# Changes to a nanobody against a HicB family antitoxin

The target is a HicB family antitoxin from Bdellovibrionota.

Target sequence: MKTLKEFVNKYSYNIEFDSDDNIYIARCAELPSLAAHGKTQEDALKKIKVAVLGALEWIKEEGDEIPEPFCLHKFSGEFRVRMPPEKHRKIAIEANLQGVSMNQFIVSKL

Starting nanobody, numbered sequentially like the target: EVQLVESGGGVVQPGGSLRLSCVASRIGFRYGEVAWYRQTPGNQRDWLATIVGRTDTDYADSVKGRFTVSRDNAKNTVYLQMNSLRPEDTALYYCRDFSRNYWGQGTLVTVSS

Co-folded model of the target and the binder:
């Protein structure tokens, strides 16, 4: 990634209607603390990209690492999960009753 | 829980100035959209001004040229500088952080002679 705008254009955005205020609210997956609004989906997208670009400029000036776009990250498909012991027991029981592994059971619920 | 704190309201004569402050201790407050609204009794909240990113600002026509929004990220603060105040600017003023959809309690501005 050579420019901050290249990062902004490869980030993942979510835009949802907020019925309480009749606006669209946009968020960025790679910078989840940011939000911006617009009266249309298109406006909200423009606004969140402005916010993201400003944040990346600030992160760069502070010498911090620019987040990698999720779409460019290689995911192995494996990770460790921690959970309360009672939830672990419930998963073990349910998977056994269904005749599948705990992994198969968890994935089927996604 | 993070909350927004508005301050700087008070009583001022027509033509006067006030600076309102909005403070939060949340990291995303520095970059995301923060907006100022005001509300008079019996009415909906009116959008006044917004700042997005570092310096991208926009204003309602009713306050353009008189109000200026800015931010000081070192202090986690967004300001509303209000100049040439009029009696119709009397209202309860709120800031809004769109990332949490939270409103503060507001700060009262009264413009009267």

All structures and effects described here are predicted, and none comes from a binding measurement.

Mutant 1. Claim: p.Asp56Asn + p.Arg96Thr gives a better predicted binder than the starting design. Agree or disagree? Result: Disagree; it is predicted to bind worse. In the starting binder, CDR2 Asp56 rests against target Val50, and CDR3 Arg96 forms a salt bridge with target Asp21. The mutant cannot be placed reliably on the target. Losing the charge pair is a plausible cause, but the two changes cannot be judged separately.

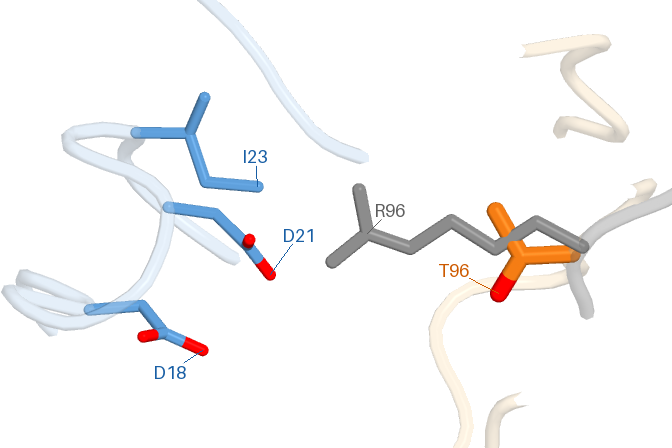
Binder p.Arg96Thr near target Asp18, Asp21 and Ile23, with the old side chain gray, the new one orange and target residues blue. The close-ups each come from a single predicted structure, whose polar contacts are dashed; the text goes by what most predictions agree on, which may be fewer bonds.

Mutant 2. What does p.Phe98Leu do to the binder's predicted affinity for the target? Result: Lowers it. Phe98, in CDR3, lies against target Ile23, Ala35 and His37. Leucine keeps the last two and adds Ala36 but misses Ile23, while contacts along the target's helix rearrange. A broad, flat ring may cover this largely strand surface better than a branched chain.

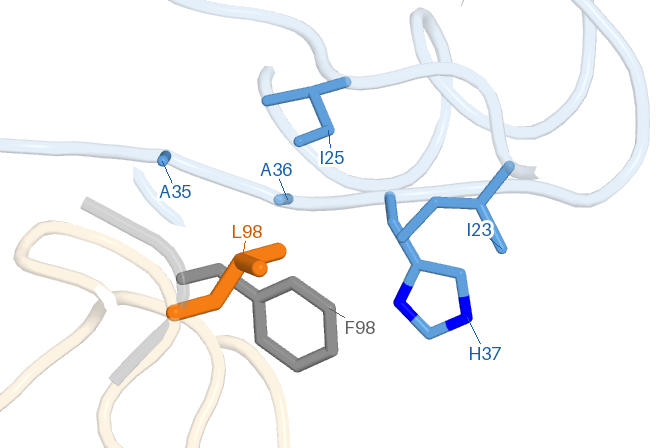
Binder p.Phe98Leu with target Ile23, Ile25, Ala35, Ala36 and His37.

Mutant 3. Would p.Tyr31Leu + p.Val52Tyr be expected to tighten or loosen the grip on the target? Result: Loosen it. CDR1 Tyr31 touches target Leu34, Ala55 and Trp58, and CDR2 Val52 sits against the helix at target Val50 and Ala51. No dependable binding position emerges for the mutant. Tyrosine may be too bulky for the valine's place, though neither change is tested alone.

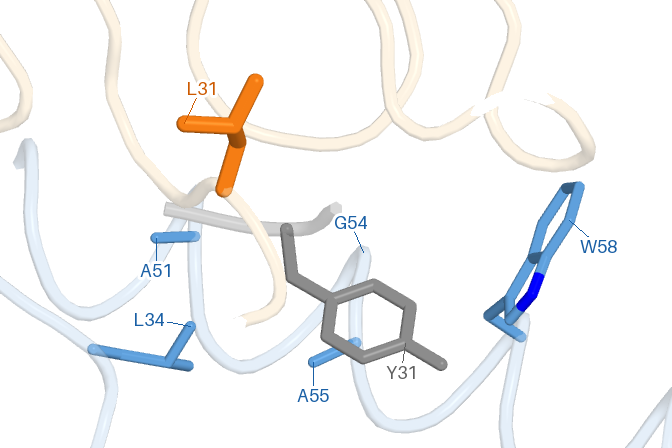
Binder p.Tyr31Leu, overlaid on the earlier design's pose, with target Leu34, Ala55 and Trp58.

Mutant 4. Would p.Tyr31Trp make the binder better in the predictions? Result: Probably not; it looks unchanged. Tryptophan keeps target Ala55 and Trp58 and trades Leu34 for Gly54. Binder Val52 and Asp56 gain contact with target Lys47, while binder Arg54 and Asn73 lose Trp58. The larger ring seems to fit, with gains and losses roughly cancelling.

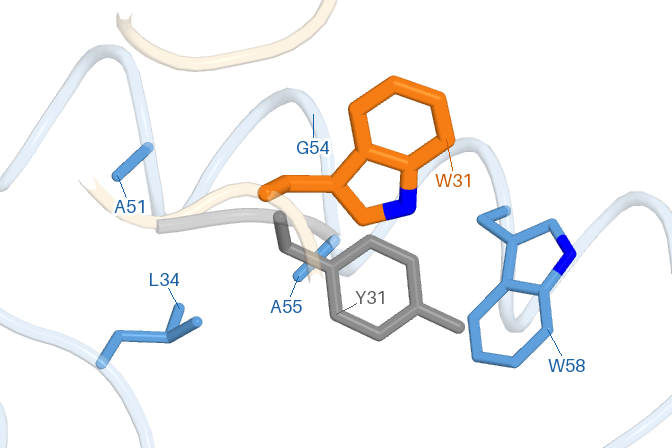
Binder p.Tyr31Trp with target Leu34, Gly54, Ala55 and Trp58.

Mutant 5. True or false: relative to the best design so far, p.Glu33Leu would favor predicted binding. Result: False; it would strongly disfavor it. CDR1 Glu33 makes a backbone-to-backbone hydrogen bond with target Ala35, lies against Ala36 and His37, and hydrogen-bonds to both the backbone and side chain of His37. Leucine's side chain cannot form hydrogen bonds, which may explain why the mutant has no convincing placement.

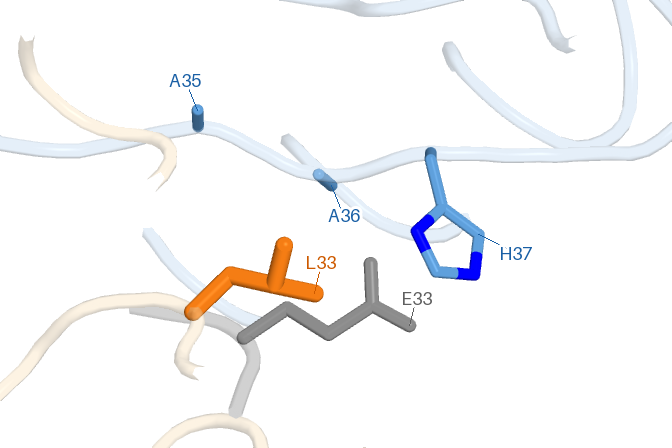
Binder p.Glu33Leu with target Ala35, Ala36 and His37.

Mutant 6. Claim: p.Ser99Gly gives a better predicted binder than the best design so far. Agree or disagree? Result: Agree, it is predicted to bind better, and the change is kept. Either residue at this CDR3 position hydrogen-bonds through its backbone to target Arg27. The gains lie in CDR2: binder Val52 reaches target Lys47, and binder Arg54 and Asp56 form salt bridges with target Glu57 and Lys47, respectively. The local contacts do not explain this distant effect.

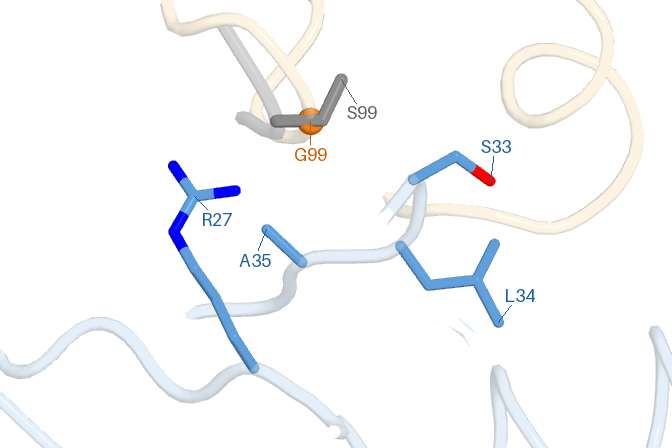
Binder p.Ser99Gly with target Arg27, Ser33, Leu34 and Ala35.

Mutant 7. What does p.Gly32Ala do to the binder's predicted affinity for the target? Result: Lowers it sharply. CDR1 Gly32 only grazes target Leu34, Ala35 and Ala51, and alanine retains just a light touch on Leu34. Such faint contacts hardly account for the drop. There may be no room for a methyl group, or the loop may need a backbone shape that favors glycine.

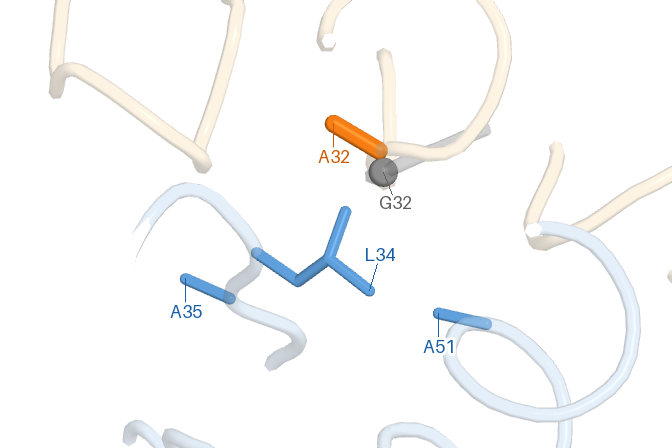
Binder p.Gly32Ala with target Leu34, Ala35 and Ala51.

Mutant 8. Would p.Tyr31Arg be expected to tighten or loosen the grip on the target? Result: Loosen it. Arginine keeps target Ala55 and Trp58, gives up Leu34 and forms a salt bridge with Glu62. Meanwhile, binder Asp56 loses its bridge to target Lys47. A charged group may suit this mostly nonpolar patch poorly, even with an acidic partner nearby.

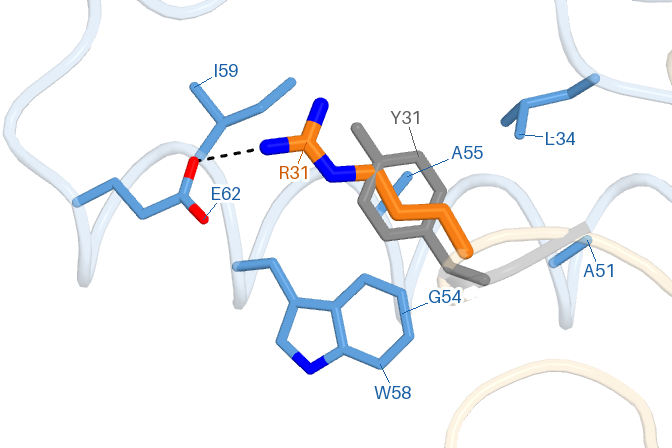
Binder p.Tyr31Arg with target Leu34, Ala55, Trp58 and Glu62.

Mutant 9. Would p.Gly99Tyr make the binder better in the predictions? Result: Probably not; it looks unchanged. The backbone bond to target Arg27 persists, the new ring leans on target Ser33, and binder Phe98 regains a contact with target Ile23. Since tyrosine does about as well as glycine, neither small size nor flexibility seems essential here.

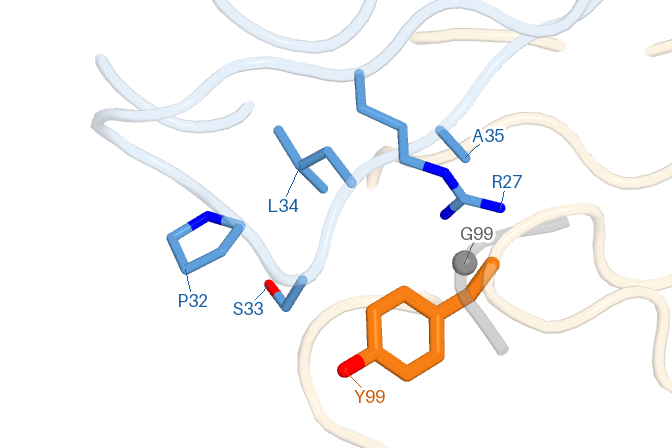
Binder p.Gly99Tyr with target Arg27 and Ser33.

Mutant 10. True or false: relative to the best design so far, p.Phe98Met would favor predicted binding. Result: False; it would greatly disfavor it. In that design, Phe98 contacts target Ala35 and His37 and makes a backbone hydrogen bond to Arg27. With methionine, the modelled complex is too uncertain to interpret. Together with the leucine mutant, this suggests that hydrophobicity alone cannot replace the ring.

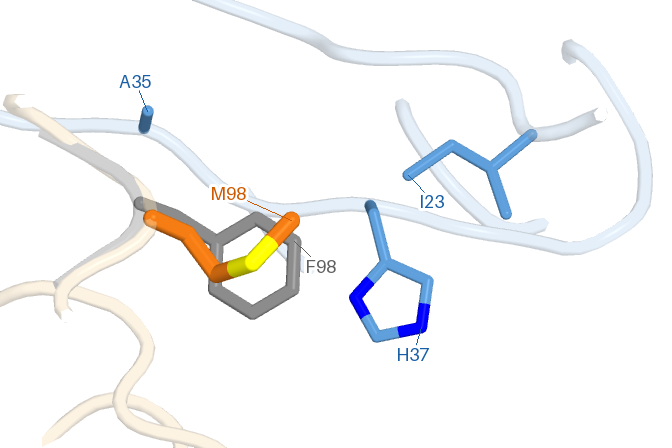
Binder p.Phe98Met with target Ile23, Ala35 and His37.

Mutant 11. Claim: p.Arg54Pro + p.Gly99Ser gives a better predicted binder than the best design so far. Agree or disagree? Result: Disagree; it is predicted to bind worse. CDR2 Arg54 forms salt bridges with target Glu57 and Glu61, whereas proline merely brushes target Gly54. Binder Ser99 keeps the backbone bond to target Arg27, but the bridge from binder Asp56 to target Lys47 disappears. Both changes may contribute, since one removes a charge and the other undoes an earlier gain.

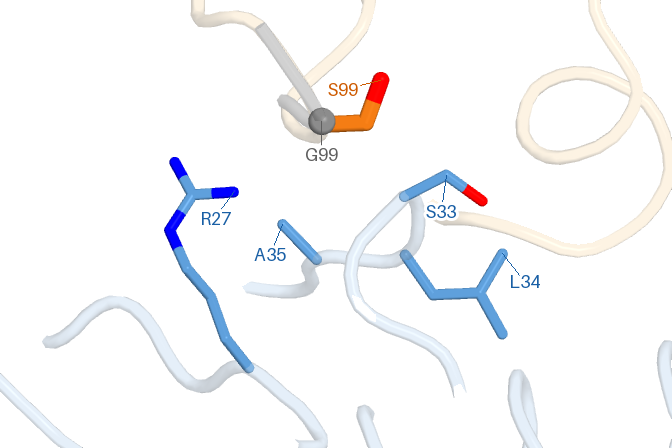
Binder p.Gly99Ser with target Arg27, Ser33, Leu34 and Ala35.

Mutant 12. What does p.Tyr31Val do to the binder's predicted affinity for the target? Result: Nothing meaningful; it holds steady. Valine gives up target Leu34 and Trp58 and settles against Gly54 and Ala55. This part of the helix apparently accepts uncharged side chains of quite different sizes, so a ring is optional.

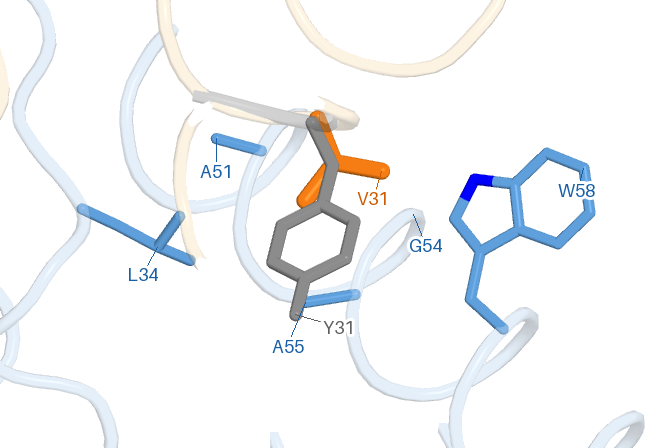
Binder p.Tyr31Val with target Leu34, Gly54, Ala55 and Trp58.

Mutant 13. Would p.Asp56Ile + p.Phe98Ser be expected to tighten or loosen the grip on the target? Result: Loosen it considerably. Binder Asp56 pairs with target Lys47 and touches Val50, while binder Phe98 covers target Ala35 and His37. The mutant finds no trustworthy position. Earlier replacements of Phe98 make the missing ring a likely cause, but the effect of Ile56 remains unknown.

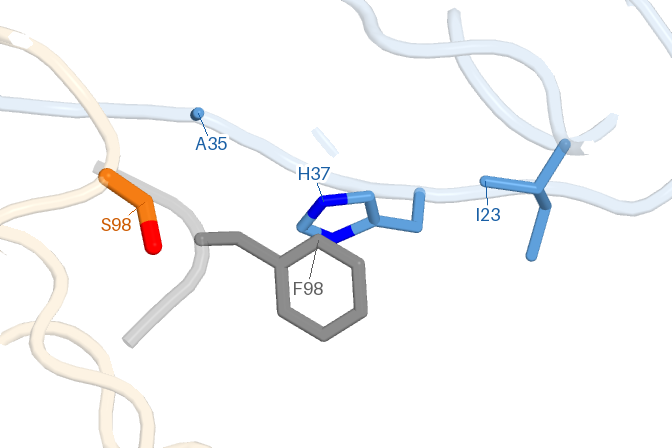
Binder p.Phe98Ser with target Ile23, Ala35 and His37.

Mutant 14. Would p.Tyr31Phe + p.Asp56Phe make the binder better in the predictions? Result: Probably, yes, and both changes join Gly99 in the best design so far. Binder Phe31 keeps target Ala55 and Trp58 and exchanges Leu34 for Gly54. Binder Phe56 lies against target Lys47, replacing the aspartate's salt bridge and Val50 contact, and binder Glu33 now pairs with that lysine. A ring can suit lysine's long hydrocarbon stem, but neither change can be credited alone.

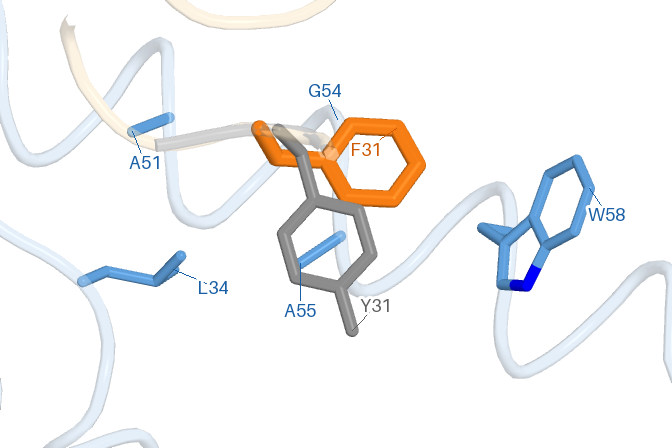
Binder p.Tyr31Phe with target Leu34, Gly54, Ala55 and Trp58.

Mutant 15. True or false: relative to the best design so far, p.Glu33Asp would favor predicted binding. Result: True, and the change is carried forward. Aspartate keeps the contact with target Ala36 and the hydrogen bonds to His37. It gives up the Ala35 backbone bond, the packing against His37 and the Lys47 salt bridge. Elsewhere, binder Phe98 regains target Ile23, and binder Arg26 loses a hydrogen bond to the backbone of target Ser33. The shorter acid may fit His37 more comfortably, though the contacts do not clearly explain the gain.

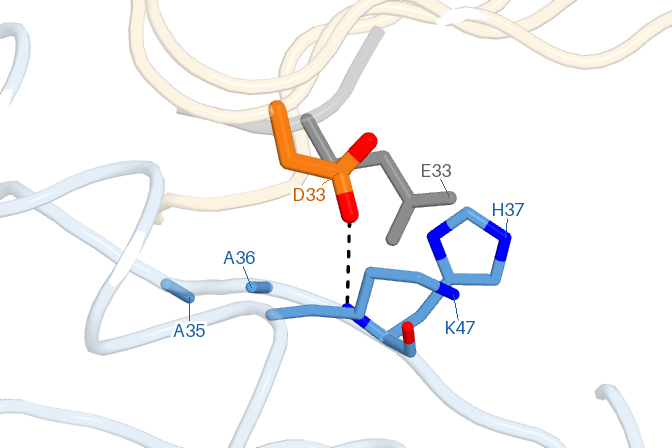
Binder p.Glu33Asp with target Ala35, Ala36, His37 and Lys47.

Mutant 16. Claim: p.Asp58Glu gives a better predicted binder than the best design so far. Agree or disagree? Result: Disagree; it is predicted to be about equal and is not kept. CDR2 Asp58 has no lasting contact with the target. The longer glutamate forms a salt bridge with target Lys47 but also approaches target Asp43, so attraction and repulsion may offset each other.

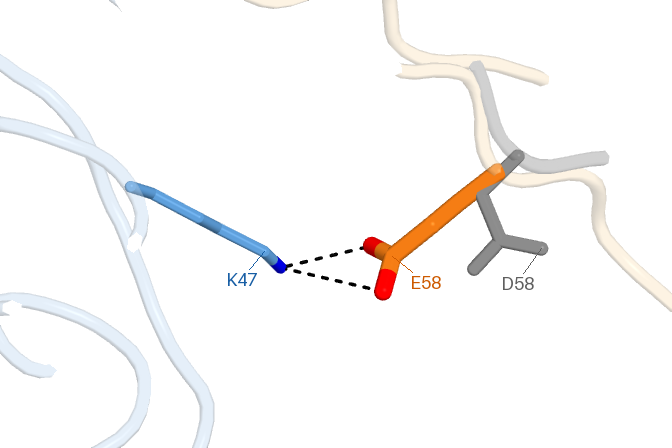
Binder p.Asp58Glu with target Lys47.

Mutant 17. What does p.Arg54Phe + p.Phe56Lys do to the binder's predicted affinity for the target? Result: Lowers it greatly. The salt bridges from binder Arg54 to target Glu57 and Glu61 vanish, as does the contact between binder Phe56 and target Lys47. Neither new residue holds on to the target, and the binder shifts position. Unpaired glutamates and repulsion between lysines could each play a part.

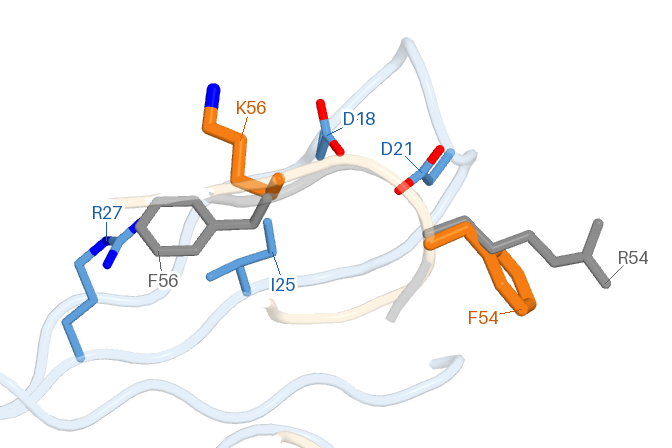
Binder p.Arg54Phe + p.Phe56Lys, with the old binder overlaid on the new pose, and target Asp18, Asp21, Ile25 and Arg27.

Mutant 18. Would p.Thr55Asp be expected to tighten or loosen the grip on the target? Result: Neither, likely, and it is not kept. At this CDR2 position, neither threonine nor aspartate makes a consistent contact with the target, so the added charge probably has little to act on.

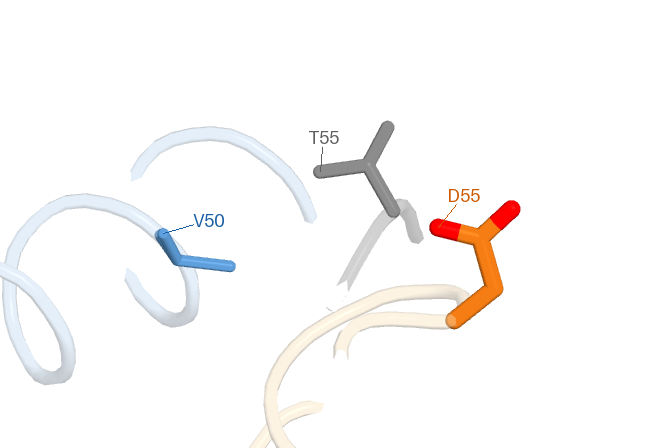
Binder p.Thr55Asp with target Val50.

The best design overall carries p.Tyr31Phe + p.Glu33Asp + p.Asp56Phe + p.Ser99Gly. It is predicted to bind far better than the starting design, with moderate confidence in the modelled interface.

Final sequence: EVQLVESGGGVVQPGGSLRLSCVASRIGFRFGDVAWYRQTPGNQRDWLATIVGRTFTDYADSVKGRFTVSRDNAKNTVYLQMNSLRPEDTALYYCRDFGRNYWGQGTLVTVSS

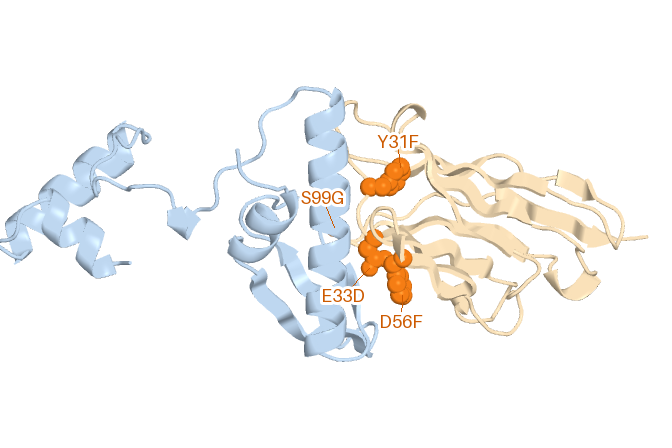
The whole final complex, with the target pale blue, the binder pale orange and side chains that differ from the start as orange spheres.

On the target's strands and neighboring loops, the predictions favor a short acid at binder position 33 to hydrogen-bond with target His37, glycine at 32, and phenylalanine at 98 to cover target Ile23, Ala35 and His37. Binder position 99 meets target Arg27 through its backbone and does well with glycine or tyrosine. Binder Arg96 pairs with target Asp21, though its value is never tested alone.

Along the target's helix, the predictions favor an aromatic or small nonpolar residue at binder position 31, near target Trp58. The best design also places Val52 against target Lys47, Val50 and Ala51, Phe56 against Lys47, and Arg54 beside Glu57 and Glu61, all supported only by paired changes. Binder Arg30, never varied, touches target Trp58 and Ile59 and forms salt bridges with Glu62 and Asp64.

The predictions argue against replacing the ring at binder position 98 with a nonaromatic chain, enlarging Gly32, or putting leucine at 33 or arginine at 31. Adding or lengthening an acid at the edge of the interface, at binder position 55 or 58, brings no predicted benefit.